# Changing a nanobody against a YdhG-like domain

A glutamate projects from a helix of the target, a YdhG-like domain-containing protein from Actinomycetota, with aspartates around it and hydrophobic side chains close by. The starting nanobody sits across this mixed surface.

Target sequence: MGVVDDALAELPEADRECLQHVIEIARQLVPEATEGMSYGMPALKLDGKPLLGVVAAAKHLSVFPFSPEVVEAVAGRLAGFSLSKGTIRFTAEHPIPDDVVEDVVRLRQAEIRK

Starting nanobody: QVQLVETGGGLVQPGGSLRLSCTASGFTFLGYRMHWVRQAPGKGLEWLSSISYLGTVISYADSVKGRFTISRDNAKNTLYLQMNSLQPDDTAVYFCAREHLSLSGRRHVYWGQGTQVTVSS

In silico complex, binder last:
């Protein structure tokens, strides 16, 4: 398995399932994506560039599309979430809506293949 | 070239059912959120339903909730609308629509040609 699957396997069940769901959405949208390390985190990669990174911290989960522009493009649908430059923070109890995850992945994919 | 072609319209009696199909070509169908929209004679456009890229998030207008079901088959590049319990005020031209979200946050919609649904006794 790849570095993303290995990192997720180490997590408590709720966090693991939540991040696995996010990763599964990304794999279904971009089946050619590979796994690797980018900027010190496990990430899906497309055409050698980071597509989507995941982090589990002590108090939250994070998704990194590696693009502040992508985060800005979906920010209006993320009321109630903590956002920073290039980062969407959430928890297993308050996950990112599936259609927002889909938009994040598709926007980043288009950015990479531009 | 981008094409959306709706089929399955026709004449149906009140209480009847129809299934609309929208076949997509010229673009990567999986990459777009899809909608059904209708326009009754002399009226503006009415949004009916939306379905996310993978089909996991679906929404309906109150006017059709419980009677209409949107679905998509990404392997066949086809969007569907199952319409049950049709009434005369469902008479309209029905359009499928493709939504593109740009990095600027702007939403752009591409429309099909439409298919006529007529509900009459």
């Amino acid at each position: 398995m790849g570095v993303v699957d290995d990192a997720l396997a180490e997590l408590p069940e709720a966090d693991r399932e939540c991040l696995q769901h996010v990763i599964e959405i990304a794999r279904q949208l971009v089946p050619e994506a590979t796994e690797g390390m980018s900027y010190g985190m496990p990430a899906l990669k497309l055409d050698g560039k980071p597509l989507l990174g995941v982090v589990a911290a002590a108090k939250h989960l994070s998704v990194f599309p590696f693009s502040p522009e992508v985060v800005e493009a979906v920010a209006g649908r993320l009321a109630g979430f903590s956002l920073s430059k290039g980062t969407i923070r959430f928890t297993a109890e308050h996950p990112i809506p599936d259609d927002v995850v889909e938009d994040v992945v598709r926007l980043r994919q288009a950015e990479i293949r531009k | 070239q981008v094409q959306l072609v709706e089929t399955g319209g026709g004449l149906v009696q009140p209480g009847g059912s129809l299934r609309l199909s929208c076949t997509a070509s010229g673009f990567t169908f999986l990459g777009y959120r899809m909608h059904w929209v209708r326009q009754a004679p002399g009226k503006g456009l009415e949004w009916l339903s939306s379905i996310s890229y993978l089909g996991t998030v679906i929404s309906y207008a109150d006017s059709v909730k419980g009677r209409f079901t949107i679905s998509r088959d990404n392997a066949k590049n086809t969007l569907y609308l199952q319409m049950n319990s049709l009434q005369p005020d469902d008479t309209a031209v029905y359009f499928c629509a493709r939504e593109h979200l740009s990095l600027s946050g702007r939403r752009h919609v591409y429309w099909g040609q439409g298919t006529q649904v007529t509900v009459s006794s």

All structures and outcomes here are computed, with each verdict resting on a predicted interface and none on an experiment. Numbering runs sequentially along each chain, without an antibody scheme.

The glutamate is target E102, which hydrogen-bonds with binder S52, Y53, L54 and T56 in CDR2. In CDR1, binder R33 forms a salt bridge with target D103, while CDR3 lays L101 and L103 against the target's helices. Each variant is made from the best design so far, the incumbent, and compared with it. All changes are in the binder.

## Variant 1: Y53->K and V57->T

With Y53->K and V57->T, the modelled interface deteriorates sharply. In the incumbent, Y53 lies against target L29, E102, D103 and R106, and V57 against target D98 and D99. The variant cannot be placed reliably, so its contacts offer no explanation.

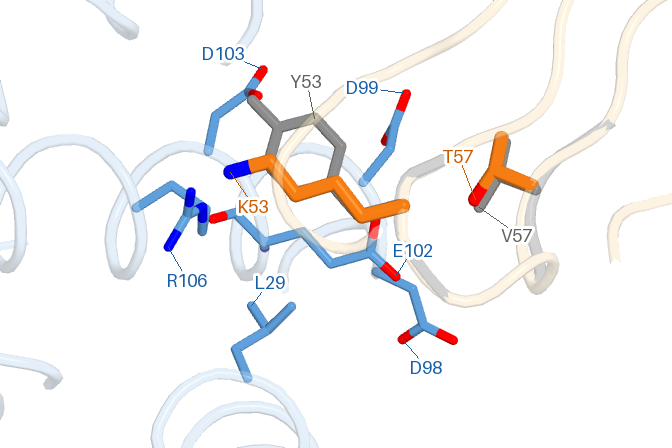
Y53->K and V57->T overlaid on the earlier pose, with old side chains gray, new ones orange, and target residues including L29, D99 and D103 blue. Only one of the repeated predictions is pictured each time, with dashes for its possible hydrogen bonds; a bond that most other predictions lack is treated as absent in the text.

## Variant 2: V57->T and H108->I

V57->T with H108->I leaves the modelled interface essentially unchanged. Threonine, similar in shape to valine, still meets target D99, and binder T56 takes over the packing against target D98. Binder position 108 makes no consistent contact either way. The starting design remains the incumbent.

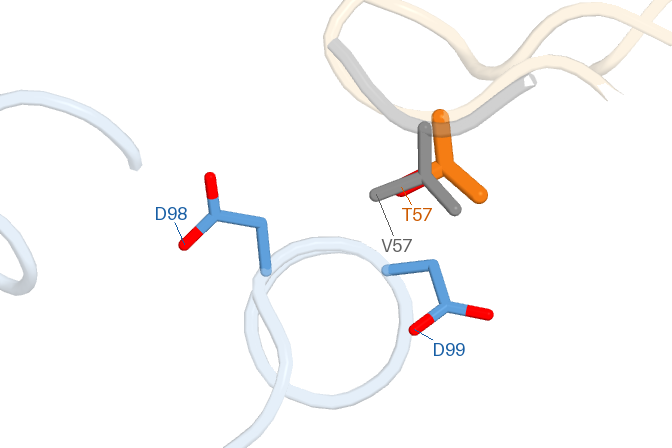
V57->T beside target D98 and D99.

## Variant 3: F29->E and L30->G

F29->E and L30->G bring a large deterioration, and the model finds no dependable pose. Glycine removes the side chain that rests on target L29. Binder F29 has no regular target contact, but may support CDR1 from within, a role glutamate would fill poorly.

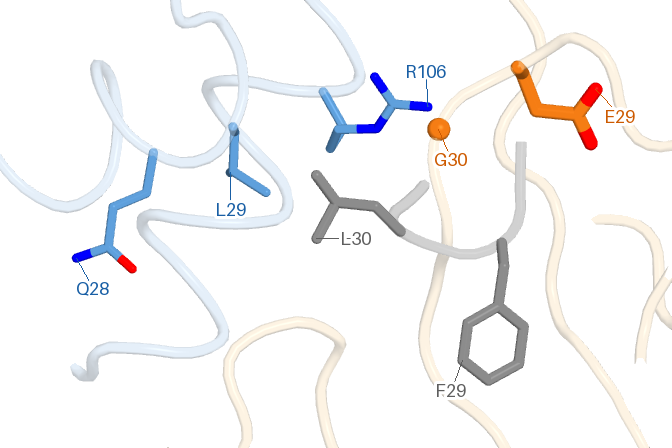
F29->E and L30->G on the earlier pose, near target Q28, L29 and R106.

## Variant 4: G31->D and Y53->K

With G31->D and Y53->K, the modelled interface improves greatly. Where glycine only grazes target R106, D31 packs against it and forms a salt bridge. K53 keeps tyrosine's contacts with target L29, E102 and R106, and replaces the hydrogen bond to target D103 with a salt bridge. Binder R33 also gains a bridge to target D99, and binder T56 switches its hydrogen bond from target E102 to D98.

Matched charges are a plausible reason. Since Y53->K also appears in variant 1, lysine seems to depend on what accompanies it. Both changes pass into the new incumbent.

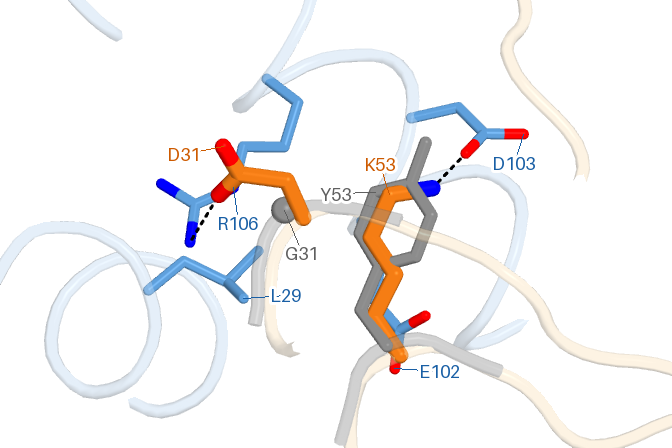
G31->D and Y53->K with target L29, E102, D103 and R106.

## Variant 5: R33->S and V57->L

The modelled interface deteriorates heavily under R33->S and V57->L, leaving the pose uncertain. Serine cannot reproduce arginine's salt bridges to target D99 and D103, and leucine may crowd the spot beside target D98 and D99.

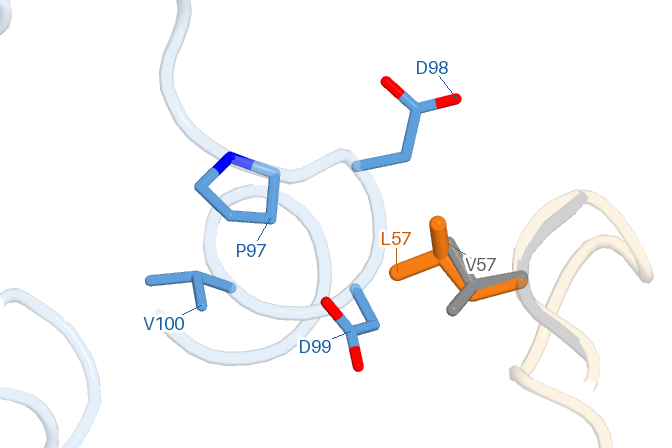
V57->L on the earlier pose, beside target P97, D98, D99 and V100.

## Variant 6: L54->F and L103->F

L54->F and L103->F cause a steep deterioration, with no trustworthy placement. In the incumbent, L54 nestles against target I25, Q28, L29 and E102, and L103 against target E69, V70, L107 and E111. Phenylalanine is also hydrophobic, so its larger, flat ring may be the difficulty at either site.

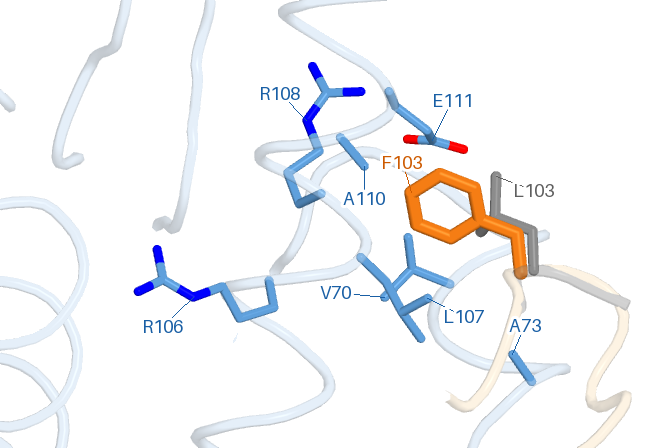
L103->F on the earlier pose, among target residues including V70, L107 and E111.

## Variant 7: L54->D and G55->Q

After L54->D and G55->Q, the modelled interface deteriorates severely and the pose is unresolved. Aspartate would put a negative charge beside hydrophobic target I25 and L29 and acidic E102. Binder G55 only brushes target E102, but its flexibility may help CDR2 turn.

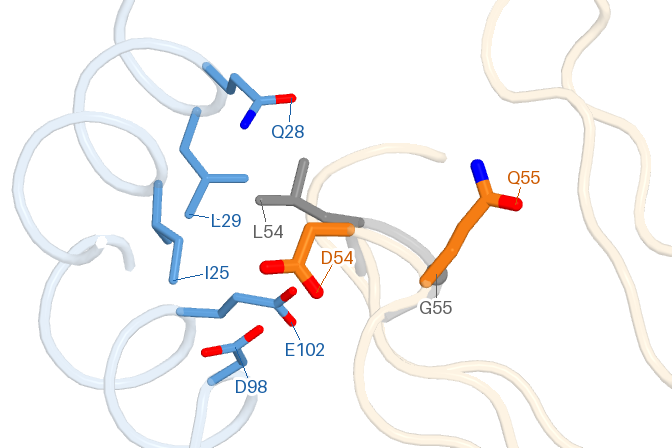
L54->D and G55->Q on the earlier pose, near target I25, L29 and E102.

## Variant 8: L54->H and V57->N

Pairing L54->H with V57->N produces a major deterioration and no convincing pose. Both changes put polar groups where aliphatic side chains pack, against target I25 and L29 in one case and target D98 and D99 in the other. Either could be responsible.

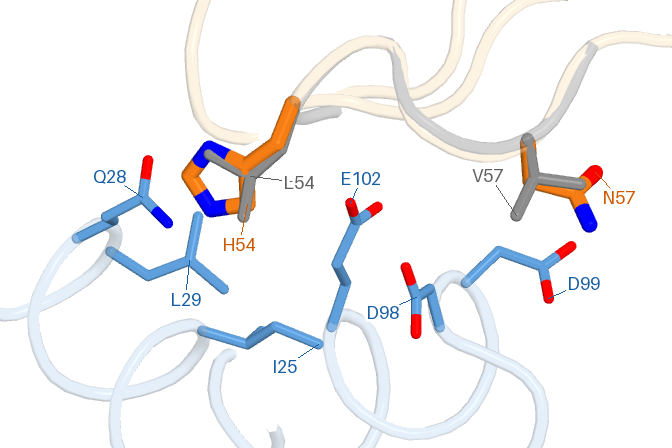
L54->H and V57->N on the earlier pose, near target I25, L29, D98 and D99.

## Variant 9: R33->E and T56->N

R33->E and T56->N make the modelled interface deteriorate sharply, and the binder has no settled position. Glutamate would face target D99 and D103, probably turning attraction into repulsion. Asparagine may also disturb threonine's hydrogen bond to target D98.

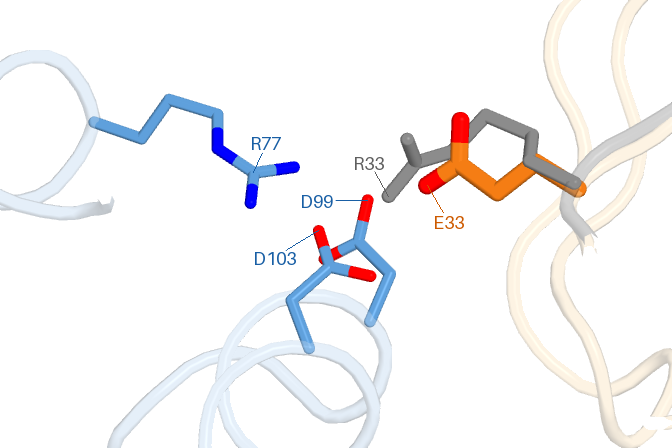
R33->E on the earlier pose, with target R77, D99 and D103.

## Variant 10: L30->G and K53->Y

With L30->G and K53->Y, the deterioration is large, although a pose persists. G30 gives up packing on target L29 and makes a backbone hydrogen bond to target R106. Y53 offers target D103 a hydrogen bond in place of lysine's salt bridge. Binder R33 also loses its bridge to target D99, and binder L54 its contact with target I25. Poorer charge pairing and looser packing may both contribute.

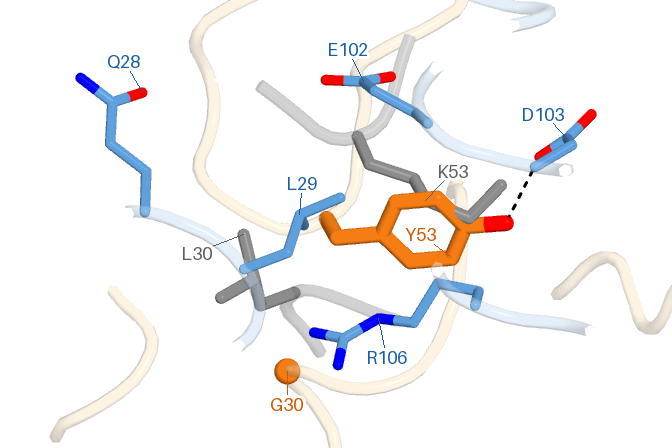
L30->G and K53->Y with target Q28, L29, E102, D103 and R106.

## Variant 11: L30->I and S52->T

Under L30->I and S52->T, the modelled interface deteriorates greatly and yields no reliable pose. The incumbent's L30 touches target L29, and its S52 hydrogen-bonds to target E102. Both replacements branch close to the backbone, which may be awkward where space is tight.

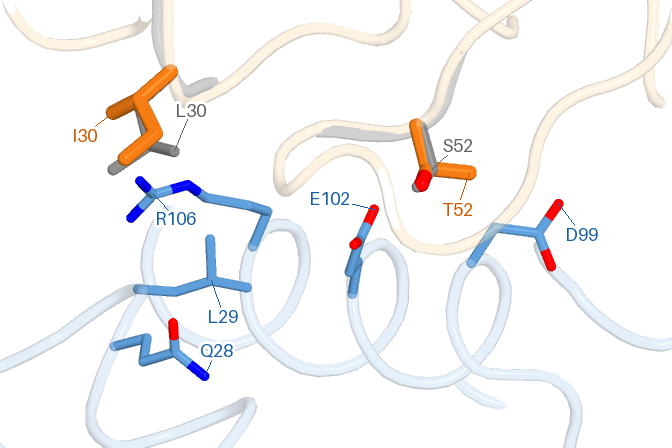
L30->I and S52->T on the earlier pose, near target L29, D99 and E102.

## Variant 12: K53->Y and R106->S

K53->Y and R106->S lead to a pronounced deterioration. Tyrosine keeps the local packing but again forfeits the salt bridge to target D103, and binder L54 loses its backbone hydrogen bond to target E102. Binder position 106 has no steady contact before or after. Together with variant 10, this suggests that lysine matters in this incumbent, though neither variant isolates it.

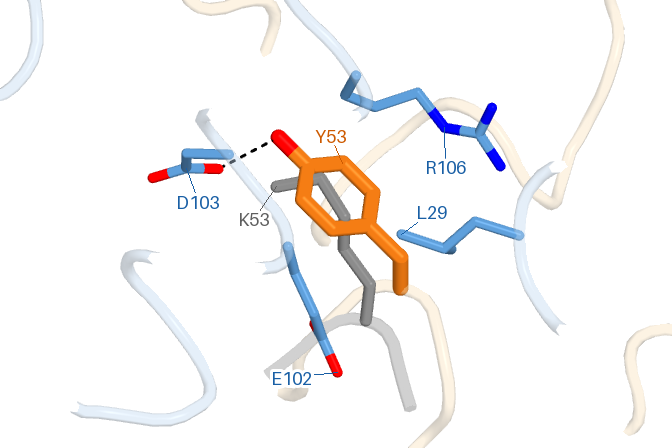
K53->Y with target L29, E102, D103 and R106.

## Variant 13: T56->N and S102->D

Given T56->N and S102->D, the modelled interface deteriorates steeply, with no clear placement. Binder S102 lies at the edge of target A73 and L107, where a charge may be costly to accommodate. As in variant 9, the hydrogen bond from binder T56 to target D98 is also at risk.

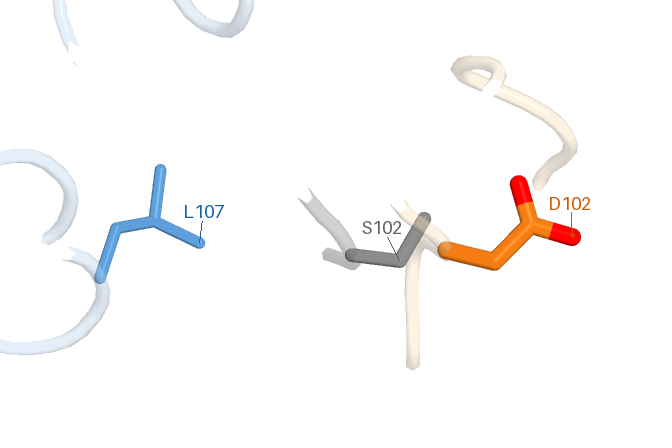
S102->D on the earlier pose, beside target L107.

## Variant 14: V57->T and S102->T

With V57->T and S102->T, the modelled interface deteriorates. T57 keeps target D99 but loses D98, and binder T56 moves its hydrogen bond from target D98 to E102. Binder T102 skims target A73 and L107 just as serine does. These small shifts do not clearly explain the difference from variant 2.

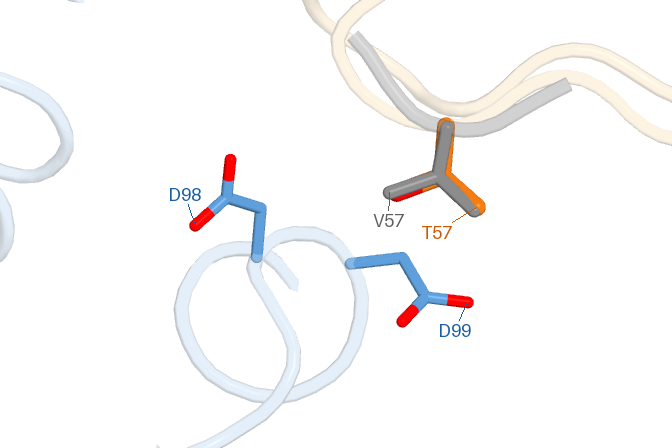
V57->T next to target D98 and D99.

## Variant 15: L30->I and V109->D

L30->I and V109->D improve the modelled interface, and both are carried into the new incumbent. I30 only grazes target Q28 and L29, and binder position 109 has no consistent contact, so direct contacts do not explain the gain. CDR3 appears to adjust: binder L101 gains target L107, while binder L103 loses target E111. Because isoleucine is tolerated here, S52->T becomes the likelier problem in variant 11.

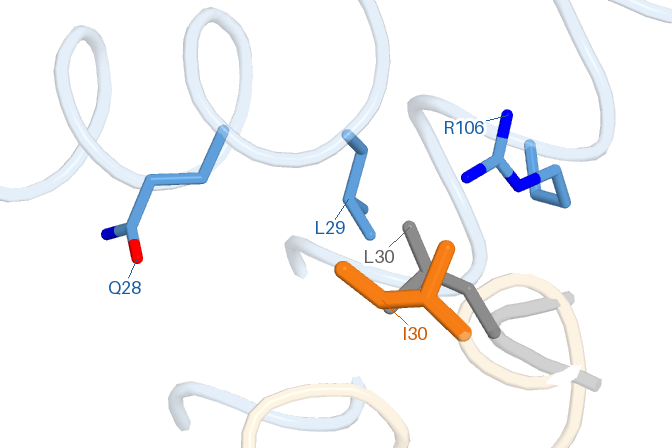
L30->I with target Q28, L29 and R106.

## Variant 16: D31->Y and L54->H

D31->Y with L54->H gives a severe deterioration and no dependable pose. Tyrosine cannot keep the salt bridge to target R106, and histidine is probably a poor substitute for leucine against target I25 and L29.

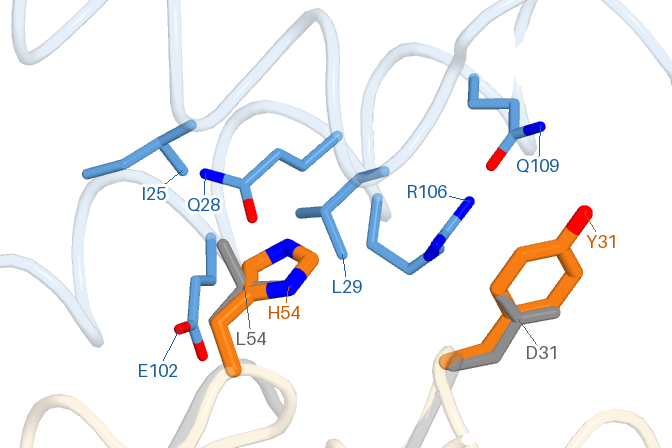
D31->Y and L54->H on the earlier pose, near target I25, L29, E102 and R106.

## Variant 17: L54->I and T56->D

Following L54->I and T56->D, the modelled interface deteriorates heavily and the pose is uncertain. Aspartate replaces a hydrogen-bond donor to target D98 with a like charge, making repulsion plausible. Isoleucine stays hydrophobic, but its different branching may fit target I25 and L29 less well.

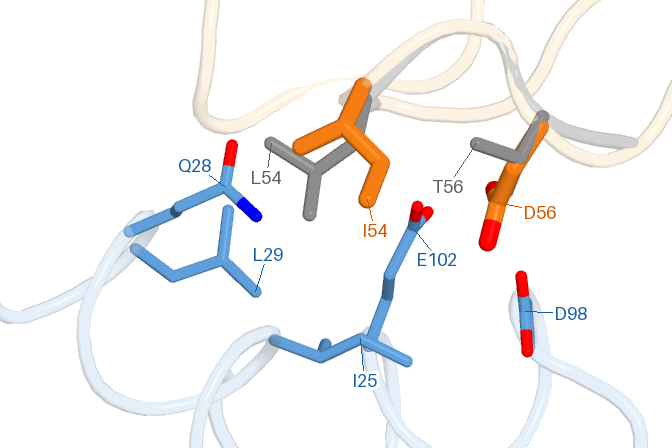
L54->I and T56->D on the earlier pose, near target I25, L29, D98 and E102.

## Variant 18: R33->M and L101->D

R33->M and L101->D result in a large deterioration, without a credible placement. Methionine removes the charge that pairs with target D99 and D103. Aspartate replaces a leucine resting on target D103 and L107, so both changes likely suit this acidic patch poorly.

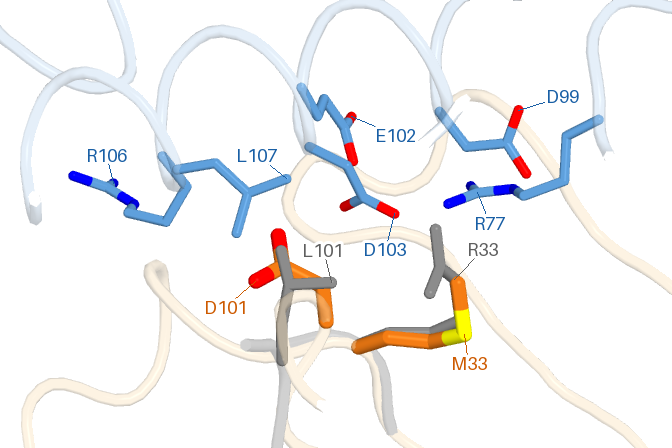
R33->M and L101->D on the earlier pose, near target D99, D103 and L107.

## Variant 19: R33->Y and L54->F

With R33->Y and L54->F, the modelled interface deteriorates sharply and the binder shifts. Y33 lies on target L29 and R106, instead of bridging target D99 and D103, and F54 leaves leucine's site for target P31. New salt bridges form from CDR3, but apparently do not compensate as binder D31 loses target R106 and binder S52 loses its hydrogen bond to target E102.

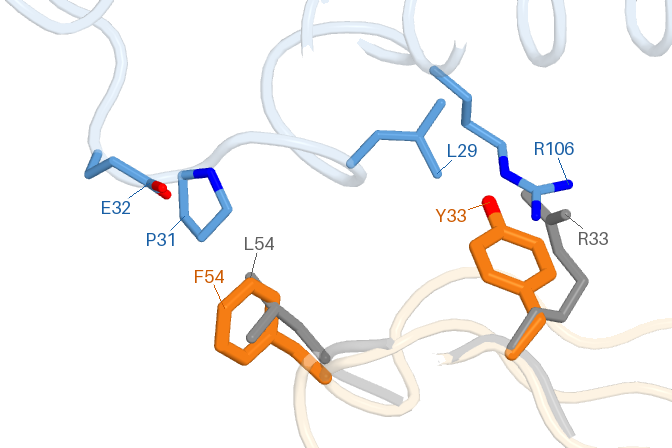
R33->Y and L54->F with the old binder laid onto the new pose, near target L29, P31, E32 and R106.

## The resulting design: L30->I, G31->D, Y53->K and V109->D

Variant 15 is the best design overall. Its modelled interface improves greatly on the start, and is predicted with moderate confidence.

Final sequence: QVQLVETGGGLVQPGGSLRLSCTASGFTFIDYRMHWVRQAPGKGLEWLSSISKLGTVISYADSVKGRFTISRDNAKNTLYLQMNSLQPDDTAVYFCAREHLSLSGRRHDYWGQGTQVTVSS

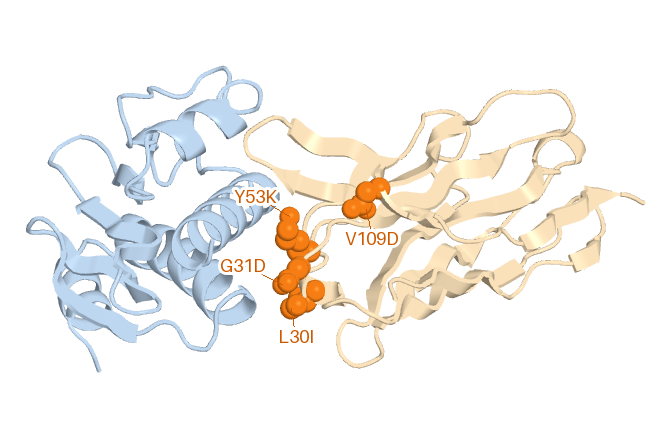
The whole final complex, with the target pale blue, the binder pale orange and side chains that differ from the start as orange spheres.

## What this target wants from a binder

The predictions favor complementary charges: binder R33 and K53 facing target D99 and D103, and binder D31 facing target R106. They also favor small hydroxyl side chains at binder 52 and 56, which hydrogen-bond to target E102 and D98.

Aliphatic side chains supply much of the packing. Binder L54 fits against target I25 and L29, binder V57 against target D98 and D99, and binder L101 and L103 around target L107.

The predictions disfavor losing the positive charge at binder 33 or, alongside D31, at 53. They also argue against glycine at binder 30, aspartate at 54, 56, 101 or 102, and every tested replacement of L54, even hydrophobic ones. All changes come in pairs, so these preferences for single positions remain inferences.